# Changing a minibinder against a methyl-accepting chemotaxis protein

The target was a methyl-accepting chemotaxis protein from Gammaproteobacteria.

Target sequence: MTERIKRAQAVSEAANIAQTISQETTRFAETGSELLAASVAISSAISEQVSRTSGLIGQLNEQSKSIEAIVSTISSIAEQTNLLALNAAIEAARAGDQGRGFAVVADEVRQLAARTSLSTGEIASVVQKNRELTAQITGNINEVATSAQRGKEQIGEVSGVMAQIEQGAINVTETVSNLAIGS

Starting binder: PRPPYRPTFRTPRRRFRNPQFRRLFGEIAEARLALYEAFLEFWAERGDEEGLEELLEDTEDFLELVEDFGGSEELIEGYEEAIERIEEALA

This is the structural model for those sequences.
């Protein structure tokens, strides 16, 4: 057996191995591209959920503003009612015995107005806590949005790399096929 | 069968959809009506026309708030009745 025949067989065996590796590489690149496409769909779903959550946060903020306005109005009404009751108590005192029934009504109304003011104060505190929590959630959802966008950008970069790998493997397969004709 | 649907001239504002706020406003508005009725009796008995005129204006102004915040029809009727009584005392 001549040295030329041994070299030709060695080249042919190397070409067959290279072709097998390149075909497997192409198959891995295709599978990788399919996984990346699924990952894009996941990132898009996350972005949609972020958008929906931001809308709900906006609605919650509007409700909190409405509650604060209502509570402020009821508190003002309670304060005005307290002052009316004070005026009634003063007039009742001036009337002496003739003002006794008037004084009873004035005192009862004043006590209710005071309790109303305390209740509205407690509600305002709860609403303020809710607004603070909502602001924190807004910050967190913005971080999620940033992370999802970064993930999308990385997927795009990896997709570009996968396309280059696939083309490289195709080029090797073609080169090796042309070599097999010479062999 | 369902009873006939009757239109209303006053629709509750959305600010009082929460039952707690509606109850709280209703309680203070009822107390305020009782105070207005007490003022009416006190000033009518004394013939204090200036007091009755101020009471009328104040009661009318507050009825507008009761209507705006969707007070019950019973509460609104109570205020309207008080206004009529004040007007009769001034006549």
């Amino acid at each position: 057996m001549t040295e030329r025949i041994k070299r030709a067989q060695a080249v042919s065996e190397a070409a067959n191995i290279a072709q097998t590796i390149s075909q497997e590489t192409t198959r891995f690149a295709e599978t990788g591209s399919e996984l990346l496409a699924a990952s894009v769909a996941i990132s898009s779903a996350i972005s949609e959920q972020v958008s929906r959550t931001s809308g709900l946060i906006g609605q919650l903020n509007e409700q909190s503003k409405s509650i604060e306005a209502i509570v402020s109005t009821i508190s003002s009404i309670a304060e005005q009612t307290n002052l009316l009751a004070l005026n009634a108590a003063i007039e009742a005192a001036r009337a002496g015995d003739q003002g006794r029934g008037f004084a009873v009504v004035a005192d009862e109304v004043r006590q209710l107005a005071a309790r109303t003011s305390l209740s509205t104060g407690e509600i305002a505190s709860v609403v303020q806590k809710n607004r603070e929590l909502t602001a924190q959630i807004t910050g967190n959802i913005n971080e999620v949005a940033t992370s999802a966008q970064r993930g999308k950008e990385q997927i795009g970069e990896v997709s570009g790399v996968m396309a280059q790998i696939e083309q490289g493997a195709i080029n090797v397969t073609e080169t090796v096929s042309n070599l097999a004709i010479g062999s | 069968p369902r009873p006939p649907y009757r239109p209303t001239f006053r629709t509750p504002r959305r600010r009082f959809r929460n039952p707690q706020f509606r109850r709280l406003f209703g309680e203070i508005a009822e107390a305020r009506l009782a105070l207005y009725e007490a003022f009416l009796e006190f000033w009518a008995e004394r013939g204090d026309e200036e007091g009755l005129e101020e009471l009328l204006e104040d009661t009318e102004d507050f009825l507008e708030l009761v209507e705006d915040f969707g007070g019950s029809e019973e509460l609104i009727e109570g205020y309207e009745e008080a206004i009529e009584r004040i007007e009769e005392a001034l006549a």

All structures and binding outcomes described here were computed rather than measured.

## Candidate 1: Asp61Glu and Glu73Asp

Neither Asp61, in the binder's second helix, nor Glu73, in its third, kept steady contact with the target. Introduced together, Asp61Glu and Glu73Asp left predicted affinity about the same, so the starting design stayed.

The new residues made no lasting contact either, although binder Leu24 picked up target Ser119. Swapping similar acids away from the interface probably mattered little.

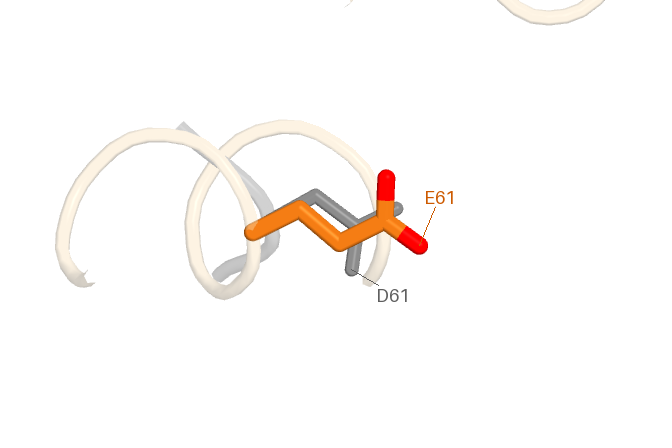
Asp61Glu, with the old side chain gray and the new one orange; target residues, blue in close-ups, are too distant to appear here. Throughout, dashed lines are the polar contacts of just the one model drawn; the text follows the consensus of the predictions, so the two can differ.

## Candidate 2: Gln20His and Phe39Tyr

In the binder's first helix, Gln20 grazed target Ile123, while Phe39 lay against target Ala88 and Phe102. Against the starting design, Gln20His with Phe39Tyr likely won on predicted binding, and both were carried forward.

His20 had no steady partner. Tyr39 preserved the ring's packing and added hydrogen bonds to the backbone of target Leu84 and Ala88. Its hydroxyl is a plausible source of the gain, though neither change was tried alone.

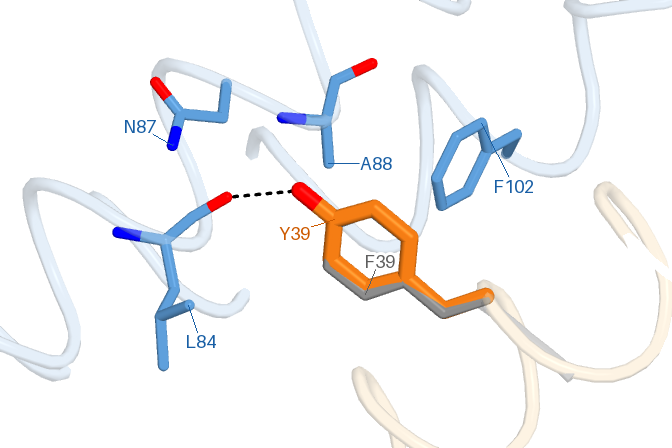
Phe39Tyr with target Leu84, Asn87, Ala88 and Phe102.

## Candidate 3: Arg32Thr

Midway along the binder's first helix, Arg32 hydrogen-bonded to target Thr81 and rested against target Leu84. As a result of Arg32Thr, predicted affinity decreased sharply, and the change was dropped.

The variant could not be placed reliably on the target. Threonine probably lacked arginine's reach, and its branching near the backbone also suits helices poorly.

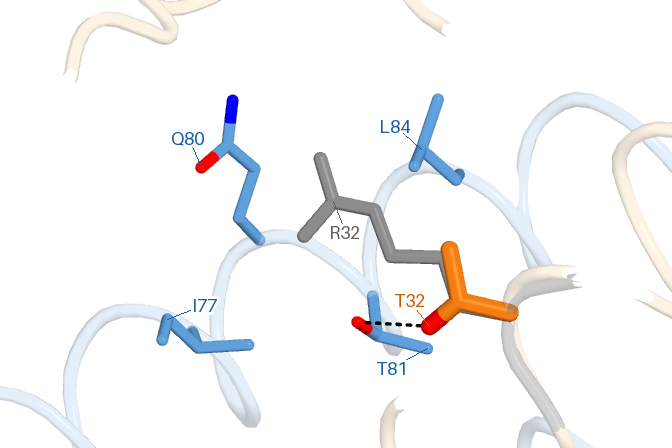
Arg32Thr with target Ile77, Gln80, Thr81 and Leu84.

## Candidate 4: Phe42Leu

Phe42, late in the binder's first helix, contacted target Glu91, Ala95 and Phe102. The Phe42Leu variant was compared with the best design so far. Its modelled binding was judged worse, so Phe42 stayed.

No dependable bound arrangement emerged. Leucine is still hydrophobic, which suggests that this patch needed the length or flat face of the ring.

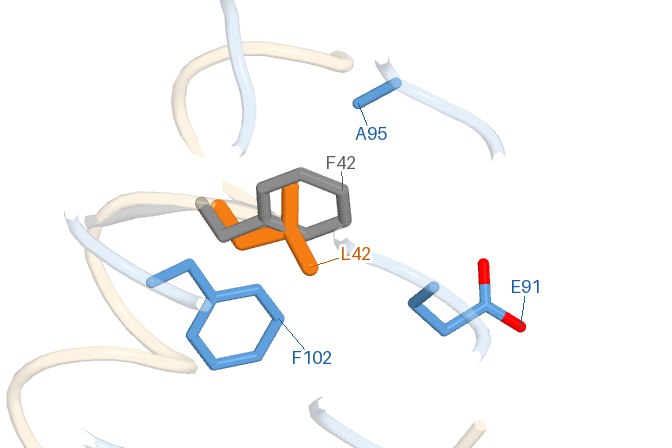
Phe42Leu laid onto the earlier design's pose, with target Glu91, Ala95 and Phe102.

## Candidate 5: Phe25Arg and Tyr39Leu

In the binder's first helix, Phe25 covered target Ile77, while Tyr39 bonded to the target backbone and packed against target Ala88 and Phe102. Introduced into the binder, Phe25Arg and Tyr39Leu compromised predicted affinity, and neither was kept.

The new contacts were uncertain. Arginine may have put a charge against a hydrophobic surface, and leucine lacks tyrosine's ring and hydroxyl. Either could explain the loss.

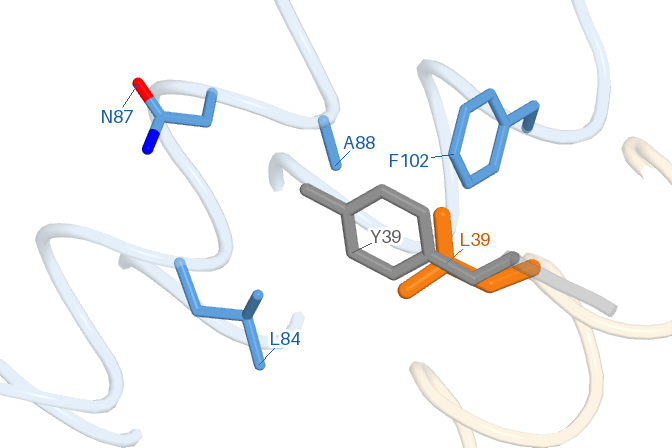
Tyr39Leu with target Leu84, Asn87, Ala88 and Phe102.

## Candidate 6: Phe42Ile and Tyr79Phe

Binder Phe42 sat against target Glu91, Ala95 and Phe102, whereas Tyr79, in the binder's third helix, had no regular target contact. Against the best design so far, Phe42Ile with Tyr79Phe likely lost heavily on predicted binding and was discarded.

The binder's placement was unresolved. Losing the ring at position 42 is the natural suspect, given the leucine result, but Tyr79Phe could also have disturbed the binder's fold.

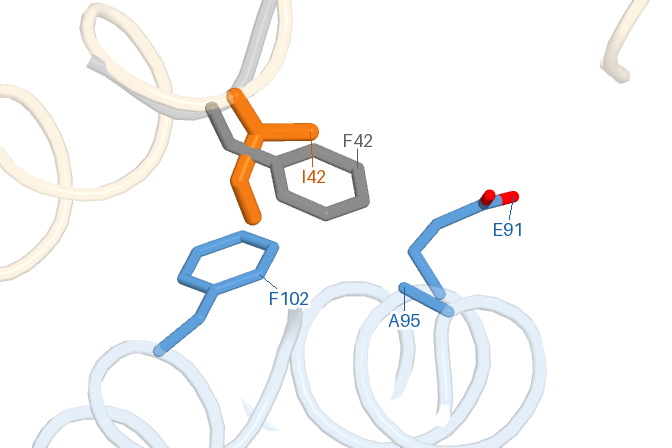
Phe42Ile laid onto the earlier design's pose, with target Glu91, Ala95 and Phe102.

## Candidate 7: Phe21Leu

Near the start of the binder's first helix, Phe21 met a hydrophobic cluster of target Ile67, Ile70, Val71 and Ile123. As a result of Phe21Leu, predicted affinity increased, making this the best design so far.

Leu21 gave up target Ile67, gained target Ile74 and kept the rest. The smaller, branched side chain may have nested more comfortably among these aliphatic residues.

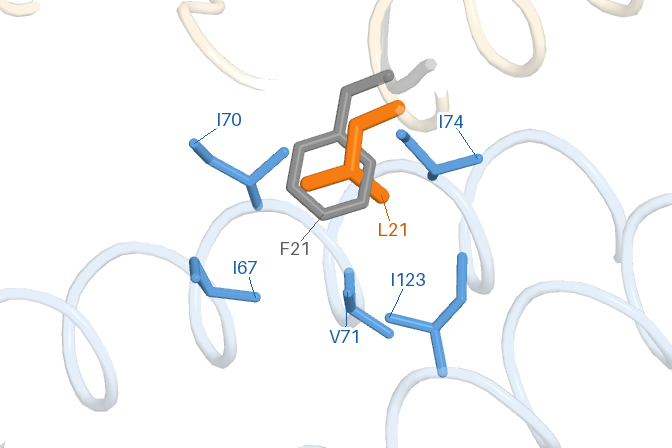
Phe21Leu with target Ile67, Ile70, Val71, Ile74 and Ile123.

## Candidate 8: Arg17Val

Arg17 lay in the loop before the binder's first helix, without a steady target partner. When the Arg17Val variant was compared with the best design so far, its computed binding was judged better, and the change was kept.

Val17 had no steady partner either, so the contacts did not explain the gain.

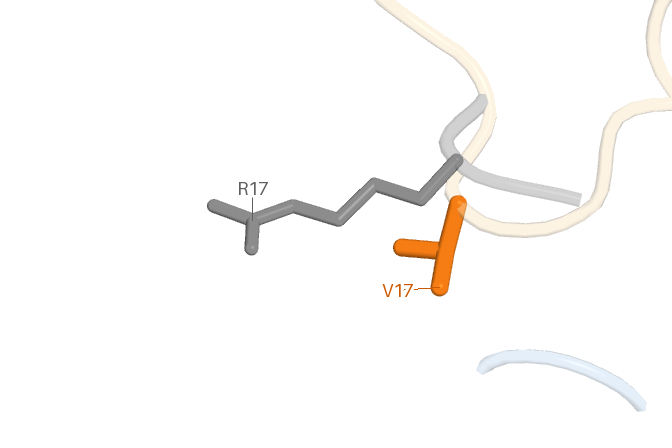
Arg17Val, with no target residue near enough to draw.

## Candidate 9: Leu35Phe and Phe62Trp

Leu35, in the binder's first helix, fitted among target Leu84, Ala85 and Val109, and Phe62, in its second, touched target Ile77. Introducing Leu35Phe and Phe62Trp severely compromised predicted affinity, and both were dropped.

The model gave no trustworthy complex. Both changes added bulk where packing already existed, so crowding at either position is plausible.

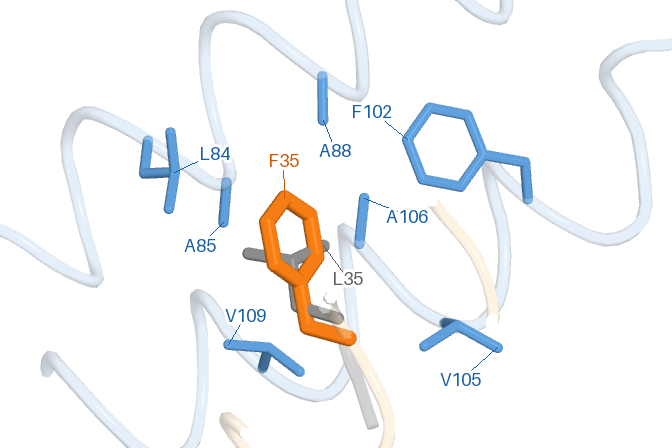
Leu35Phe with surrounding target residues, including Leu84, Ala85 and Val109.

## Candidate 10: Leu24Lys

Leu24, in the binder's first helix, lay across target Ile74, Thr116 and Ser119. Against the best design so far, Leu24Lys likely lost on modelled binding, so leucine stayed.

Lys24 hydrogen-bonded to target Ser119 but let go of Ile74 and Thr116. Elsewhere, binder Thr8 gained a hydrogen bond to target Gln80, and binder Arg32 lost its packing against target Thr81. The new bonds apparently did not repay the lost packing.

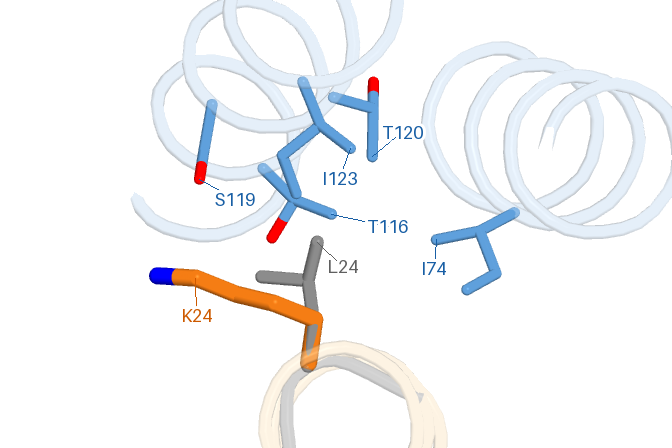
Leu24Lys with target Ile74, Thr116, Ser119, Thr120 and Ile123.

## Candidate 11: Ala38Phe

Ala38, in the binder's first helix, sat against target Phe102 and Val105. As a result of Ala38Phe, computed affinity fell steeply, and the change was rejected.

No reliable binding geometry was found. A space that suited a methyl group probably could not take a ring without pushing the helices apart.

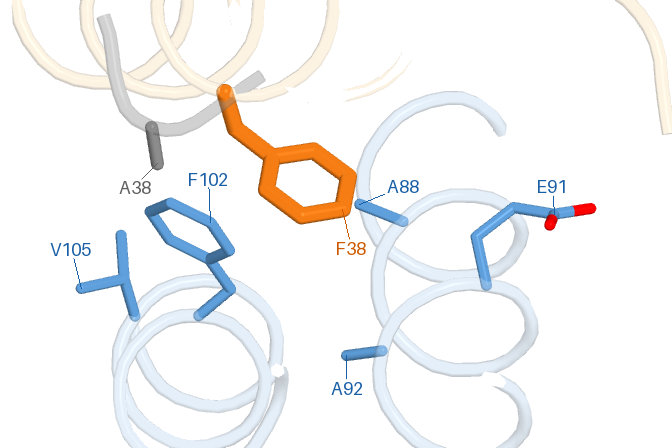
Ala38Phe with target Ala88, Glu91, Ala92, Phe102 and Val105.

## Candidate 12: His20Gln and Asp58Ala

Binder His20 had no lasting target contact, and Asp58, in the binder's second helix, only brushed target Leu84. The variant with His20Gln and Asp58Ala was weighed against the best design so far. Its predicted binding was judged better, and both changes were adopted.

The restored Gln20 packed against target Ile123, while Ala58 made no steady contact. The gain could reflect that packing, the removal of a charge near a hydrophobic target residue, or both.

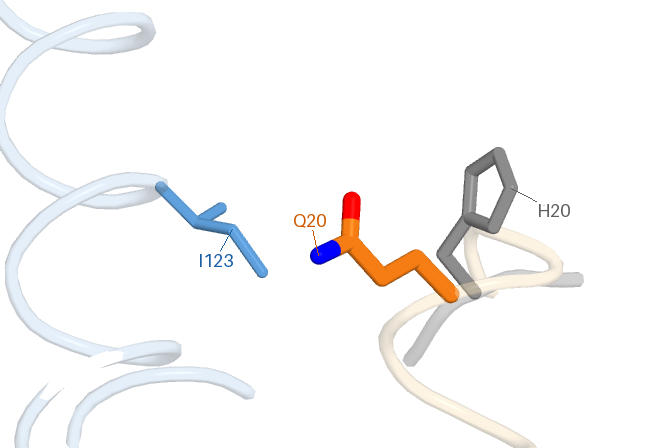
His20Gln with target Ile123.

## Candidate 13: Gln20Thr and Leu21Phe

Binder Gln20 contacted target Ile123, and binder Leu21 met target Ile70, Val71, Ile74 and Ile123. Introduced together, Gln20Thr and Leu21Phe roughly conserved predicted affinity and were not carried forward.

Thr20 only skimmed target Ile123, while Phe21 added target Ile67. Binder Phe16 reached target Ile70, and target Ile74 gained binder Leu24 but lost binder Phe25. These shifts may have balanced out, suggesting that leucine's earlier advantage depended on its surroundings.

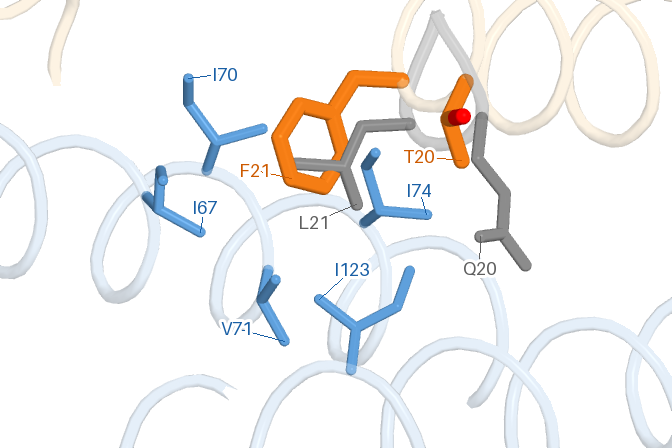
Leu21Phe and Gln20Thr with target Ile67, Ile70, Val71, Ile74 and Ile123.

## Candidate 14: Leu21Phe and Ile28Asp

Binder Leu21 occupied the cluster around target Ile70, and Ile28, further along the same binder helix, sat among target Ile77, Ala78, Thr81, Ala113 and Thr116. Against the best design so far, Leu21Phe with Ile28Asp likely lost on predicted binding by a wide margin and was discarded.

The new contacts could not be established. Since earlier designs tolerated Phe21, the likelier cause was Asp28: burying a carboxylate in a largely nonpolar pocket strips away its water with little compensation.

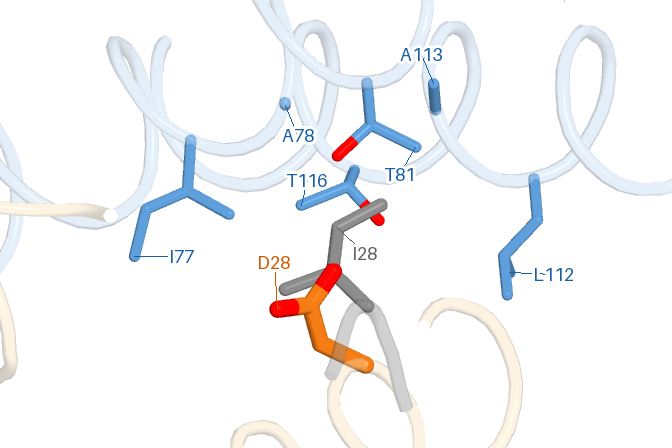
Ile28Asp laid onto the earlier design's pose, with target Ile77, Ala78, Thr81, Leu112, Ala113 and Thr116.

## Candidate 15: Leu21Phe and Arg32Asn

Binder Leu21 filled the same cluster, while binder Arg32 packed against target Thr81 and hydrogen-bonded to it and to the backbone of target Ile77. As a result of Leu21Phe and Arg32Asn, predicted affinity decreased greatly, and neither was kept.

Asn32 merely grazed target Thr81 and Leu84, and Phe21 traded target Val71 and Ile74 for Ile67. Binder Gln20 lost target Ile123, although binder Phe9 and Leu24 gained target Ile77 and Ile74, respectively. The missing arginine bonds probably mattered most, but Phe21 may have contributed.

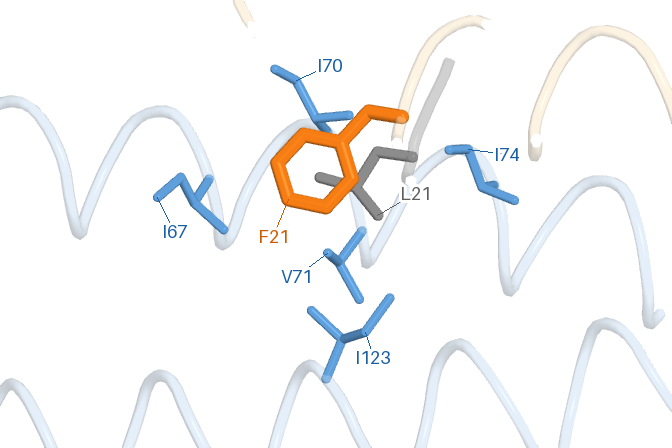
Leu21Phe with target Ile67, Ile70, Val71, Ile74 and Ile123.

## Candidate 16: Arg32Gly

Binder Arg32 linked target Thr81 and the backbone of target Ile77. The Arg32Gly variant was compared with the best design so far. Its modelled binding was judged far worse, so arginine stayed.

The binder had no clear placement. Glycine can destabilize a helix, but the threonine and asparagine results pointed to a shared problem, the loss of a long hydrogen-bond donor.

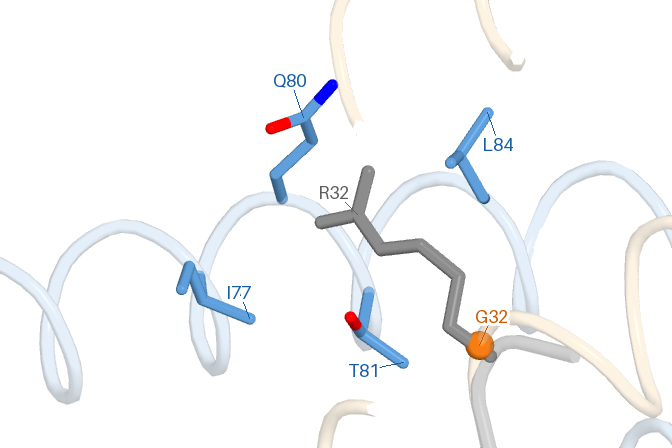
Arg32Gly with target Ile77, Gln80, Thr81 and Leu84.

## Candidate 17: Leu65Val

Leu65, in the binder's second helix, leaned on target Ile77. Introduced into the binder, Leu65Val gave about the same predicted affinity and was not adopted.

Val65 scarcely reached target Ile77, while binder Phe16 gained contact with target Ile70. Position 65 was probably a secondary support, since other binder residues also covered that isoleucine.

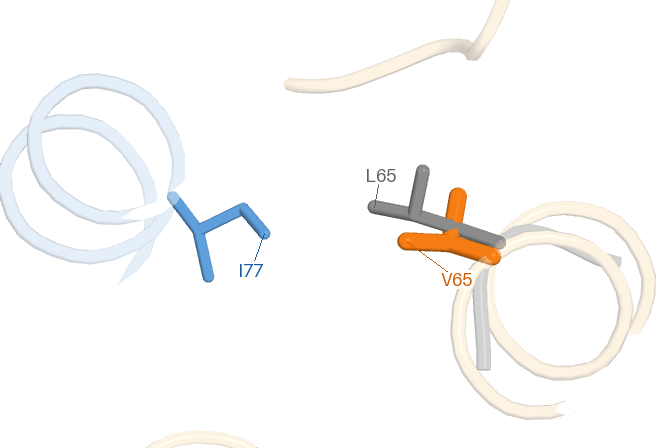
Leu65Val with target Ile77.

## Candidate 18: Arg13Gln

Arg13, in the binder's opening loop, made no consistent target contact. Against the best design so far, Arg13Gln likely tied on predicted binding, and arginine was retained.

Gln13 likewise found no steady partner, suggesting that this charge contributed little.

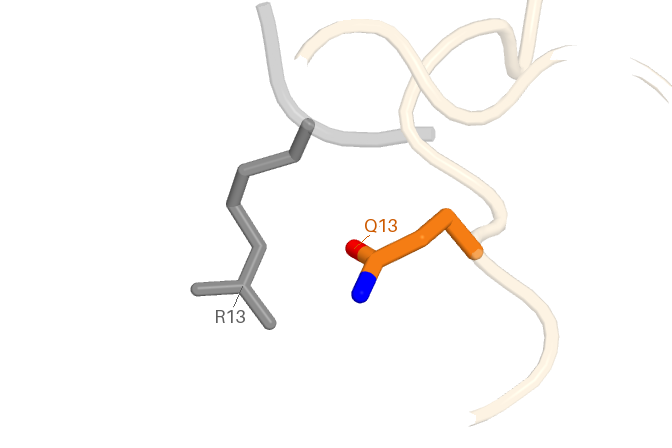
Arg13Gln, with the old binder laid onto the new pose and no target residue near enough to draw.

## The final design and what the target wants

Candidate 12 was the best overall, with a confidently modelled interface and far better predicted binding than the start. It carried Arg17Val, Phe21Leu, Phe39Tyr and Asp58Ala, with position 20 back at glutamine.

Final binder: PRPPYRPTFRTPRRRFVNPQLRRLFGEIAEARLALYEAYLEFWAERGDEEGLEELLEATEDFLELVEDFGGSEELIEGYEEAIERIEEALA

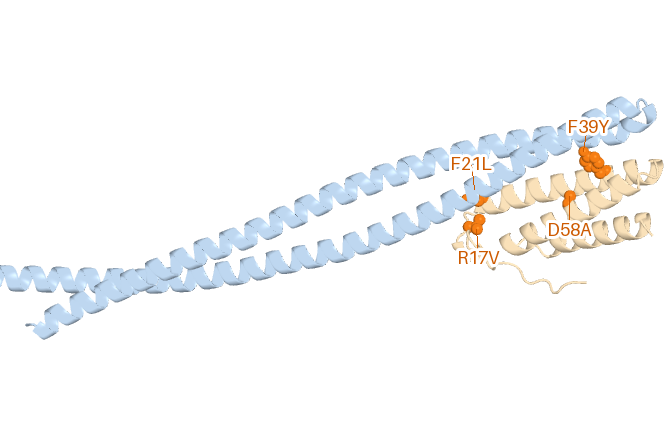
The final complex, with the target pale blue, the binder pale orange and side chains that differ from the start as orange spheres.

The predictions favor a binder that lays one mostly hydrophobic helix along the target's helices. On the binder, that means aliphatic Leu21, Leu24, Ile28 and Leu35, small Ala31 and Ala38, and rings at Phe25 and Phe42. Binder Phe62, Leu65 and Phe69 add support from the second helix around target Ile70, Thr73 and Ile77. The favored polar anchors are binder Arg32, reaching target Thr81 and the Ile77 backbone, and binder Tyr39, bonding to the target backbone at Leu84 and Ala88.

The predictions argue against shortening binder Arg32, putting a ring at position 38, removing the ring at 42 or placing lysine at 24. Charge at 25 or 28 and extra bulk at 35 or 62 also look unfavorable, though those were only tried in pairs. Binder positions outside the interface appear more forgiving, and Arg17Val suggests that they can still improve predicted binding.